The surface this antibody Fv covers on its target, an archaeal ferredoxin family protein, consists of two largely hydrophobic helical stretches and the adjoining loops, which present prolines and charged side chains.

Target: MQVRVNPEYCKGCGLCILVCPRGVFKQGSSLSERGYFLPIVNSPEKCANWKRKDKKRAVCEMCILTCPDHALDWDASGGKDR

Starting Fv: VH: EVQLVQSGAEVKKPGESLRISCKGSGYDFTDSFISWVRQMPGKGLEWMGRIYPDLSLTNYSPSFQGHVTLSADKSISTAYLQWSSLKASDTAIYYCARLDIYGGRGLDSWGQGTLVTVSS VL: DIQMTQSPSSLSASVGDRVTITCRASQSISKLVNWYQQKPGKAPKLLIYAADRLQSGVPSRFSGRLSGTDFTLTISSLQPEDFATYYCQQQQGPIGTFGQGTKVEIK

Predicted structure:
């Protein structure tokens, strides 16, 4: 289970970097087409959901819930058929 | 059963240092933040900051940045709130509370509070 | 920072009354708003998280709702044990903010 940043929605506020307890995100250095420096998913393997064993247990959603622009969503391990 | 047990009441003078503790049990201490909340006599709740004990990641309210230090020792499931120099205005009850990184984002377990009295 | 303006600061009500308490955020926020109950001399207790989710063990007479910048707590039929002070809290980012509190008193 892996999070993605949608560059069409993200305005680069950096809240996901600040709230993630596991260091999954890093500040990017390239401008998006909308002119924002976006966060990048630098270390997806550090995510609390990376090797989730119990699918009935609630997941960590701190980054997704914090995003004011709703720019974060899951690329779950089966995400290729989204 | 999730429990947070705080150290006992303190009576101090201005300028003295203090460290109070919050010990968690009944859950994996590294699966959560510990948040600290101040309540001055007769007043409401004030969020001070939080620590993620697994990695010692901290976030402070601007009102408390530079005035207190949060730390943790995950080997004994304990978080700490520390002042290097107490002021009379630090007189309050201090709560620790758990923010689970899984599921919702409420403070779902609270310590009993530690009364800190700072007077000349 | 997001400010949470809670109203009223106090209210008087009778057992059985429907009670509504409002927190207004200074800007549009996501559903990361929680409600807590605090009785004198006790630690706060989580009632509602993520705007409208009931914490385990909390009676169903408590409910939460978010509409725009207004977050409300409703007690559908006030019980004697519900006389307490209630706080909202936003946790949009890494820094949380409590409202000023609402004291619910017996009429």

All structures and effects on binding described here are computed estimates, not measurements. Numbering is sequential along each chain, and residues not marked heavy-chain or light-chain belong to the target.

Initially, heavy-chain Phe33 and Ile101 lie against Pro21 and Met62, heavy-chain Tyr52 and Asp54 hold Arg22, and the light chain meets Leu18, Leu65 and Thr66. Each candidate is compared with the parent sequence, the best design up to that point.

The first candidate has asparagine in place of light-chain Gln92, which hydrogen-bonds to Thr66. Introducing it leaves predicted affinity about the same. The shorter residue gives up those bonds and only grazes Leu15, but new contacts, including those of light-chain Ser30 and Leu32 with Thr66, may compensate. The substitution is not kept.

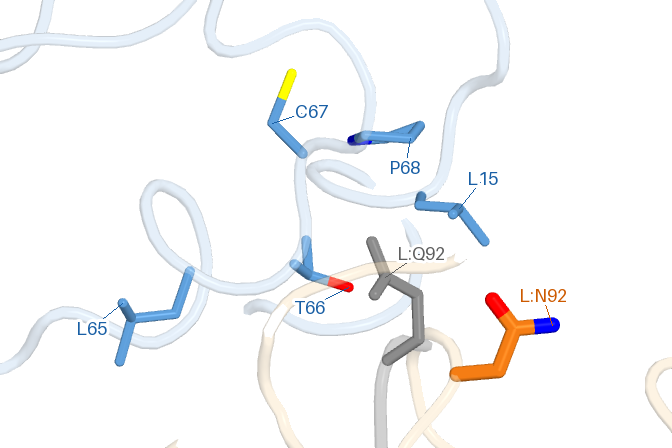
Asparagine (orange) in place of light-chain Gln92 (gray), with target Leu15, Leu65 and Thr66 in blue. Only one of the repeated predictions is pictured each time, with dashes for its possible hydrogen bonds; the text goes by what most predictions agree on, which may be fewer bonds.

The next candidate has tyrosine in place of heavy-chain Asp54, the salt-bridge partner of Arg22, and proline in place of light-chain Gly93, which brushes Leu15, Val19 and Thr66. Bearing both, the Fv is predicted to bind far less strongly. Tyrosine merely rests against Arg22, and although proline reaches Leu18 and Val19, light-chain Gln92 loses its backbone bond to Thr66. Either polar loss could be responsible.

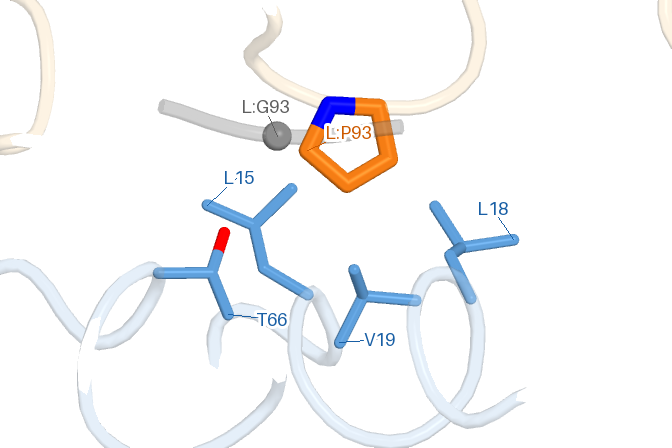
Proline in place of light-chain Gly93, with target Leu15, Leu18, Val19 and Thr66.

Glutamate in place of heavy-chain Asp54 is paired with arginine in place of heavy-chain Tyr102, whose ring contacts Ala48, Arg57, Val59 and Cys60. With these included, the Fv is expected to fall far short of the parent sequence. No reliable bound arrangement emerges. A positive charge beside Arg57 is a plausible liability, but its effect cannot be separated from that of the longer acid.

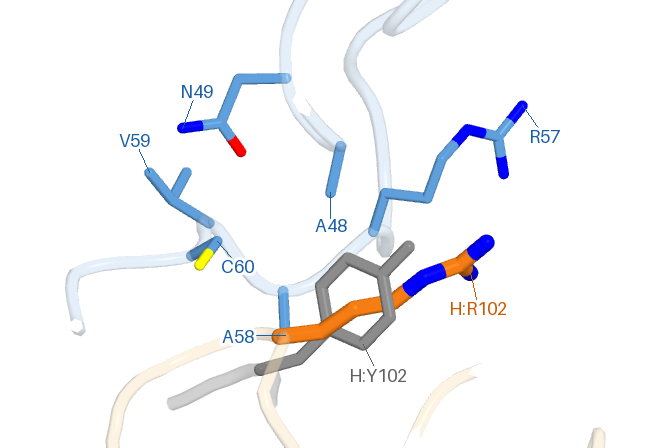
Arginine in place of heavy-chain Tyr102, with target Ala48, Arg57, Val59 and Cys60.

Another candidate puts tyrosine in place of heavy-chain Ile101, which touches Pro21 and Met62, and phenylalanine in place of heavy-chain Gly103, which skims Ala58 and Val59. The prediction is a much poorer binder. Its position on the target is uncertain, perhaps because the loop cannot accommodate two more rings.

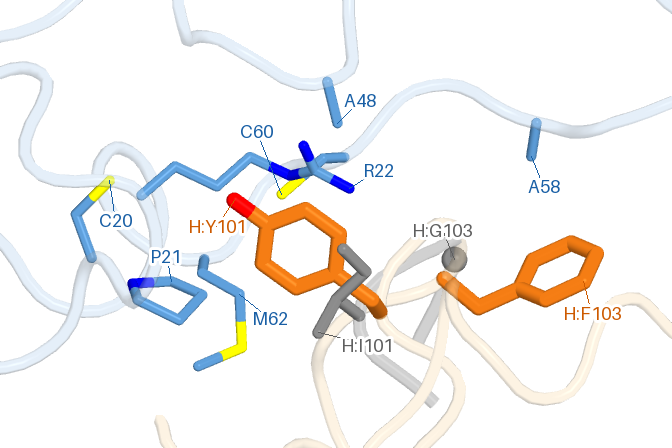
Tyrosine and phenylalanine in place of heavy-chain Ile101 and Gly103, with target Pro21, Ala58 and Met62.

Valine in place of heavy-chain Gly104, which has no lasting target contact, accompanies glycine in place of light-chain Ser30, which hydrogen-bonds to the Leu65 backbone. The computed verdict is an improved binder. Valine lies against Glu61, Met62 and Leu65, and light-chain Lys31 bonds to Leu65, backbone to backbone. Added nonpolar burial and a closer-fitting light-chain loop may both contribute. The pair enters the parent sequence.

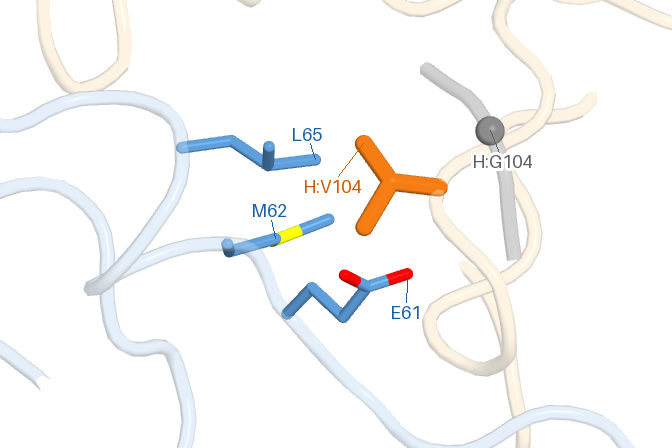
Valine in place of heavy-chain Gly104, with target Glu61, Met62 and Leu65.

On this background, tyrosine in place of heavy-chain Asp54, still paired with Arg22, joins aspartate in place of light-chain Gly93, whose backbone now bonds to Thr66. The result is a large loss of predicted affinity. The complex cannot be modelled with confidence, so disruption of those polar contacts remains a conjecture.

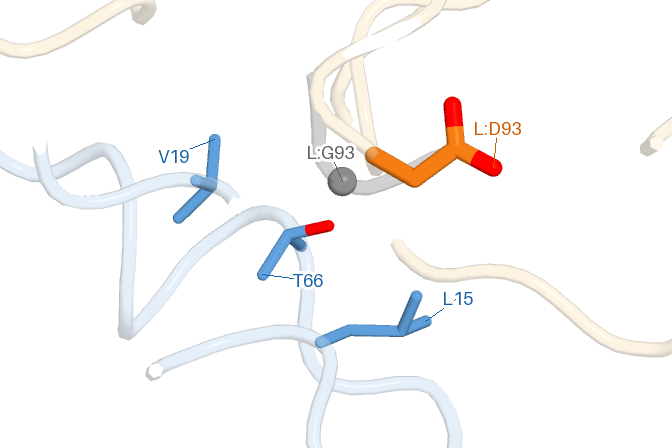
Aspartate in place of light-chain Gly93, overlaid on the earlier design's pose, with target Leu15, Val19 and Thr66.

The following candidate carries tyrosine in place of heavy-chain Phe33, which spans Pro21 and Met62. Introducing the hydroxyl lowers predicted affinity. The ring keeps Pro21 but leaves Met62, and hydrogen bonds from heavy-chain Arg50 to Val19 and from light-chain Gly93 to Thr66 disappear. A polar tip in this nonpolar patch may displace the wider interface.

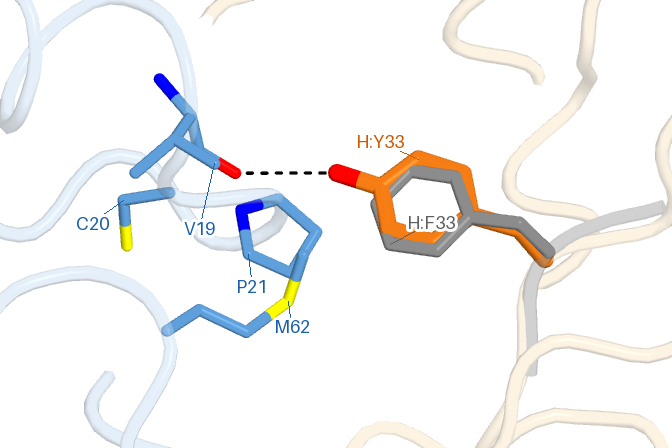
Tyrosine in place of heavy-chain Phe33, with target Val19, Pro21 and Met62.

Bearing leucine in place of the same heavy-chain Phe33, the Fv is predicted to bind with roughly unchanged strength. Leucine also keeps only Pro21, but both hydrogen bonds survive and light-chain Pro94 gains Val19. Nonpolar character therefore seems to matter more here than aromaticity or reaching Met62. Phenylalanine stays.

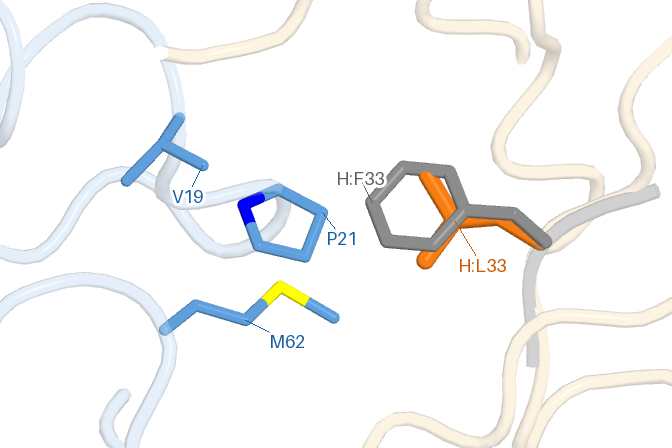
Leucine in place of heavy-chain Phe33, with target Val19, Pro21 and Met62.

Next comes isoleucine in place of heavy-chain Gly103, whose backbone now pairs with that of Val59. With it, the Fv is expected to underperform the parent sequence. Isoleucine only glances off Ala58, the backbone bond is gone, and heavy-chain Val104 loses Glu61. A branched side chain probably prevents the close approach that glycine allows.

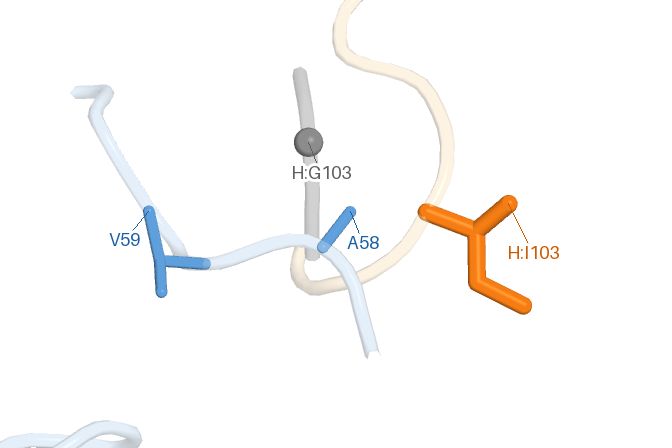
Isoleucine in place of heavy-chain Gly103, with target Ala58 and Val59.

Aspartate in place of light-chain Gly93, the backbone partner of Thr66, now appears alone. The prediction is a poorer binder. Aspartate scarcely reaches Leu15, and the Thr66 bond is lost along with that between heavy-chain Arg50 and Val19, which may explain the decline. The earlier pairing with tyrosine at heavy-chain 54 fares worse still, suggesting that the tyrosine carries its own cost.

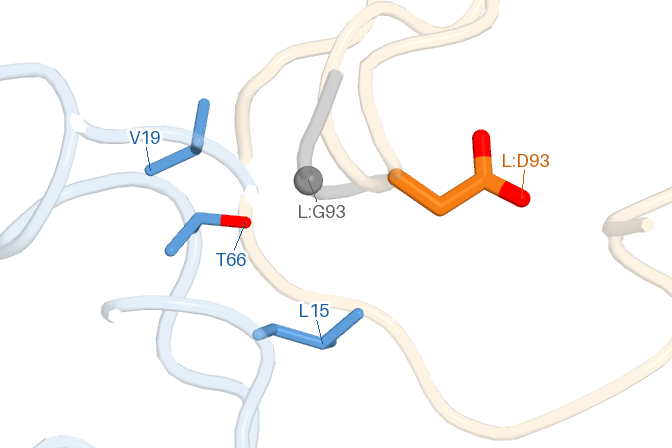
Aspartate in place of light-chain Gly93, with target Leu15, Val19 and Thr66.

Isoleucine is then put in place of light-chain Gly30, which lightly touches the stretch from Leu65 to Pro68. The computed verdict is a severely impaired binder. No dependable structure shows why, though a branched residue may crowd this stretch.

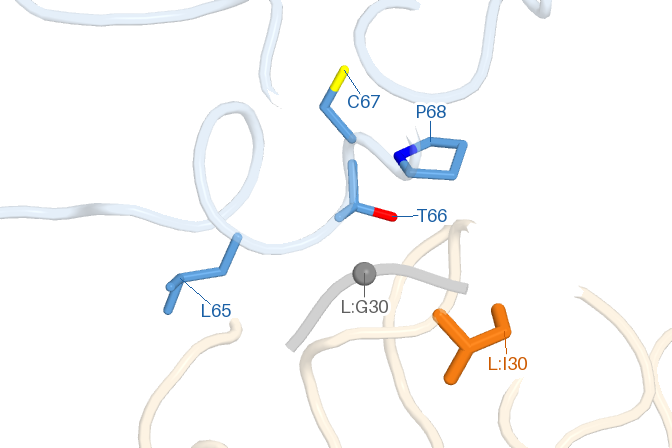
Isoleucine in place of light-chain Gly30, overlaid on the earlier design's pose, with target Leu65 through Pro68.

Alanine in place of light-chain Gly93 adds just a methyl group to the residue bonding Thr66. This candidate shows a large loss of predicted affinity. Alanine contacts Leu18 and light-chain Gln92 gains a bond to Thr66, but the same two hydrogen bonds vanish as with aspartate. Since the smaller replacement does more harm, the requirement is probably glycine's backbone freedom more than size alone.

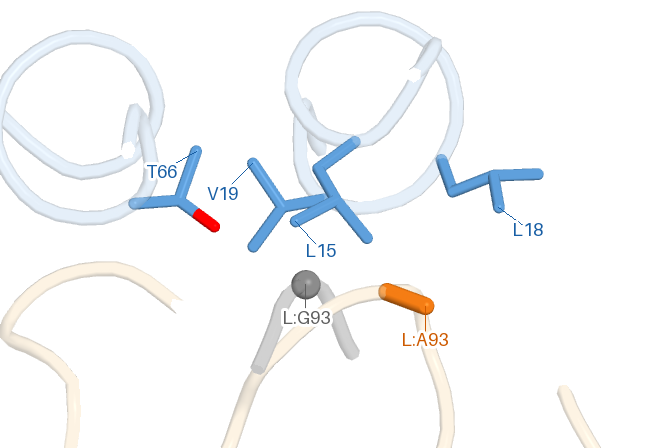
Alanine in place of light-chain Gly93, with target Leu18, Val19 and Thr66.

Asparagine in place of light-chain Gln92 returns, with the glutamine now resting against Leu15. Introducing it raises predicted affinity, and it is carried forward. Asparagine both touches and hydrogen-bonds to Thr66, while light-chain Gly30 gains a backbone bond to Thr66 and light-chain Leu32 reaches Met62. The same substitution is neutral in the starting Fv, so the two intervening substitutions apparently create a geometry that suits the shorter amide.

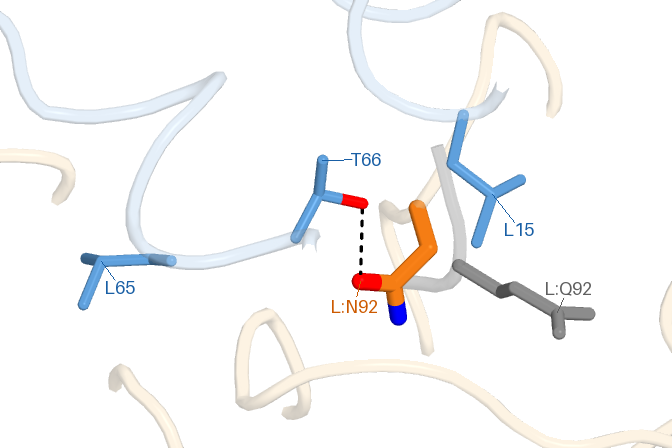
Asparagine in place of light-chain Gln92, with target Leu15, Leu65 and Thr66.

Tyrosine in place of light-chain Gly30, newly bonded to Thr66, comes with lysine in place of light-chain Arg53, which salt-bridges Glu61 and touches Leu65. Bearing these, the Fv is predicted to bind less strongly. Tyrosine trades the backbone bond for contact with Leu65, Thr66 and His70, and lysine finds no stable partner. The new packing seemingly fails to repay the lost interactions, although neither substitution can be singled out.

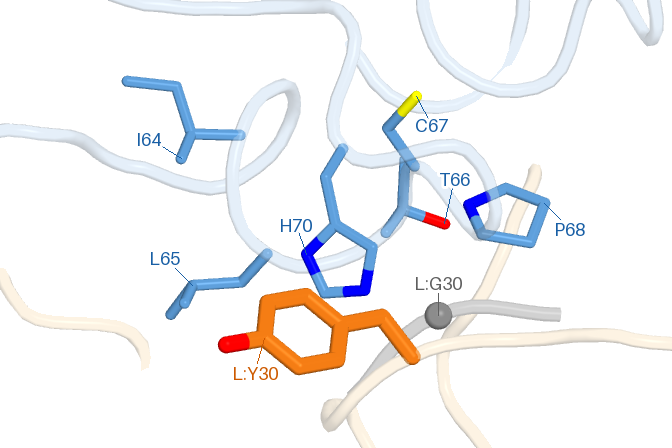
Tyrosine in place of light-chain Gly30, with target Leu65, Thr66 and His70.

A further candidate has tryptophan in place of heavy-chain Arg105, by now without a consistent target contact. It is expected to track the parent sequence closely and is not adopted. The indole covers Cys60, Glu61, Met62 and Leu65, but heavy-chain Gly103 loses its Val59 bond and heavy-chain Val104 leaves Met62. Gains and losses appear to cancel.

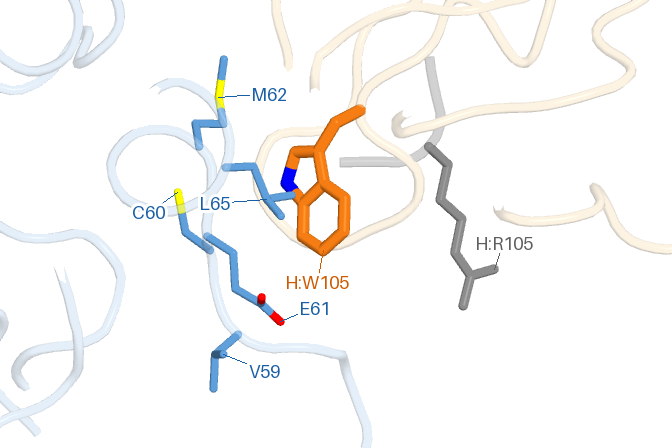
Tryptophan in place of heavy-chain Arg105, with target Val59 through Met62 and Leu65.

Asparagine in place of light-chain Pro94 alters a residue lying against Leu18. The prediction is a better binder, which becomes the parent sequence. Asparagine touches the same leucine and no other contact changes, so the contacts do not explain the gain.

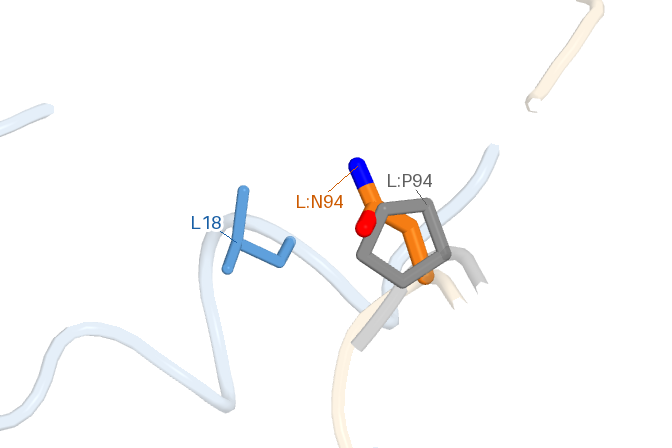
Asparagine in place of light-chain Pro94, with target Leu18.

Arginine in place of heavy-chain Asp31 reverses the charge of a residue now salt-bridged to Arg57. The computed verdict is a greatly impaired binder. The new arginine has no settled contact, and packing is lost between heavy-chain Phe33, Tyr52 and Tyr102 and target Met62, Arg22 and Arg57, respectively. Repulsion from Arg57 plausibly loosens this whole side.

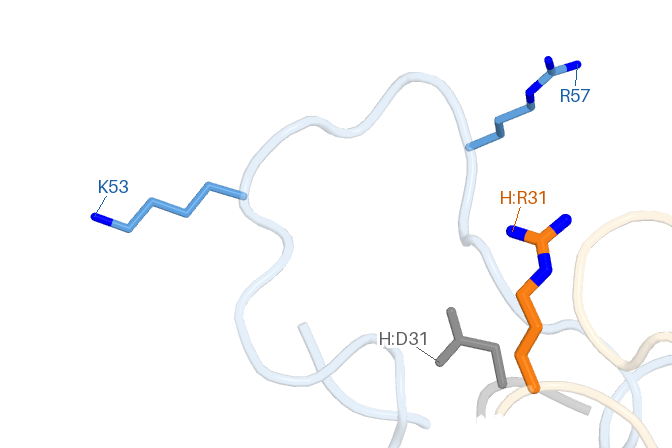
Arginine in place of heavy-chain Asp31, with target Lys53 and Arg57.

Leucine in place of heavy-chain Ile101, which contacts Met62, is combined with tryptophan in place of the unengaged heavy-chain Arg105. Predicted affinity stays near parity, and neither is kept. Leucine shifts to Pro21 and tryptophan covers the same patch as before, while heavy-chain Gly103 loses Val59 and heavy-chain Val104 loses Glu61 and Met62. Again, contacts seem to be exchanged with no net benefit.

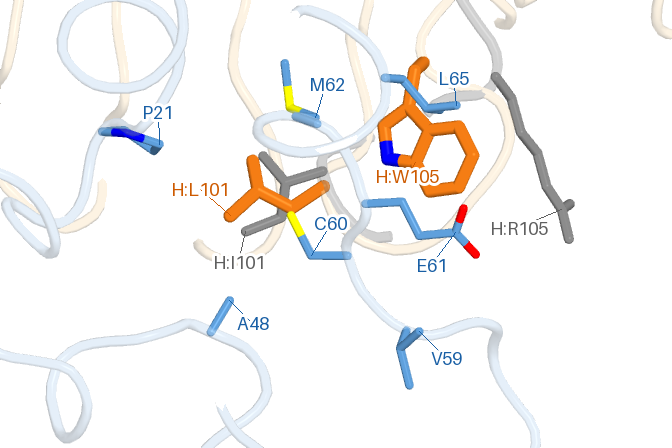
Leucine and tryptophan in place of heavy-chain Ile101 and Arg105, with target Pro21, Glu61, Met62 and Leu65.

The best design overall thus carries heavy-chain Val104 and light-chain Gly30, Asn92 and Asn94. It is predicted to bind far better than the starting Fv, through a confidently modelled interface.

Final Fv: VH: EVQLVQSGAEVKKPGESLRISCKGSGYDFTDSFISWVRQMPGKGLEWMGRIYPDLSLTNYSPSFQGHVTLSADKSISTAYLQWSSLKASDTAIYYCARLDIYGVRGLDSWGQGTLVTVSS VL: DIQMTQSPSSLSASVGDRVTITCRASQSIGKLVNWYQQKPGKAPKLLIYAADRLQSGVPSRFSGRLSGTDFTLTISSLQPEDFATYYCQQQNGNIGTFGQGTKVEIK

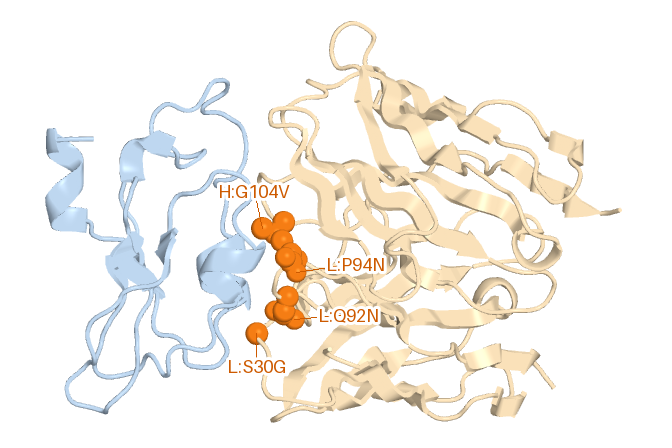
The final complex, with the target pale blue, the Fv pale orange and the side chains that differ from the start as orange spheres.

For this target, the predictions favor nonpolar cover over Pro21, Met62 and Leu65, supplied by heavy-chain Phe33, Leu57, Ile101 and Val104 and light-chain Leu32, with leucine also acceptable at heavy-chain 33. Around this patch they favor the rings of heavy-chain Tyr52 and Tyr102, together with complementary charges: heavy-chain Asp31 for Arg57, heavy-chain Asp54 for Arg22, and light-chain Arg53 for Glu61. Glycines at heavy-chain 103 and light-chain 30 and 93 appear to permit backbone bonds to Val59 and Thr66, and in this setting asparagine is preferred at light-chain 92 and 94.

The predictions argue against side chains at those three glycines, tyrosine at heavy-chain 33, and positive charge facing Arg57. Added bulk, such as tryptophan at heavy-chain 105, brings no expected benefit when it displaces contacts already in place.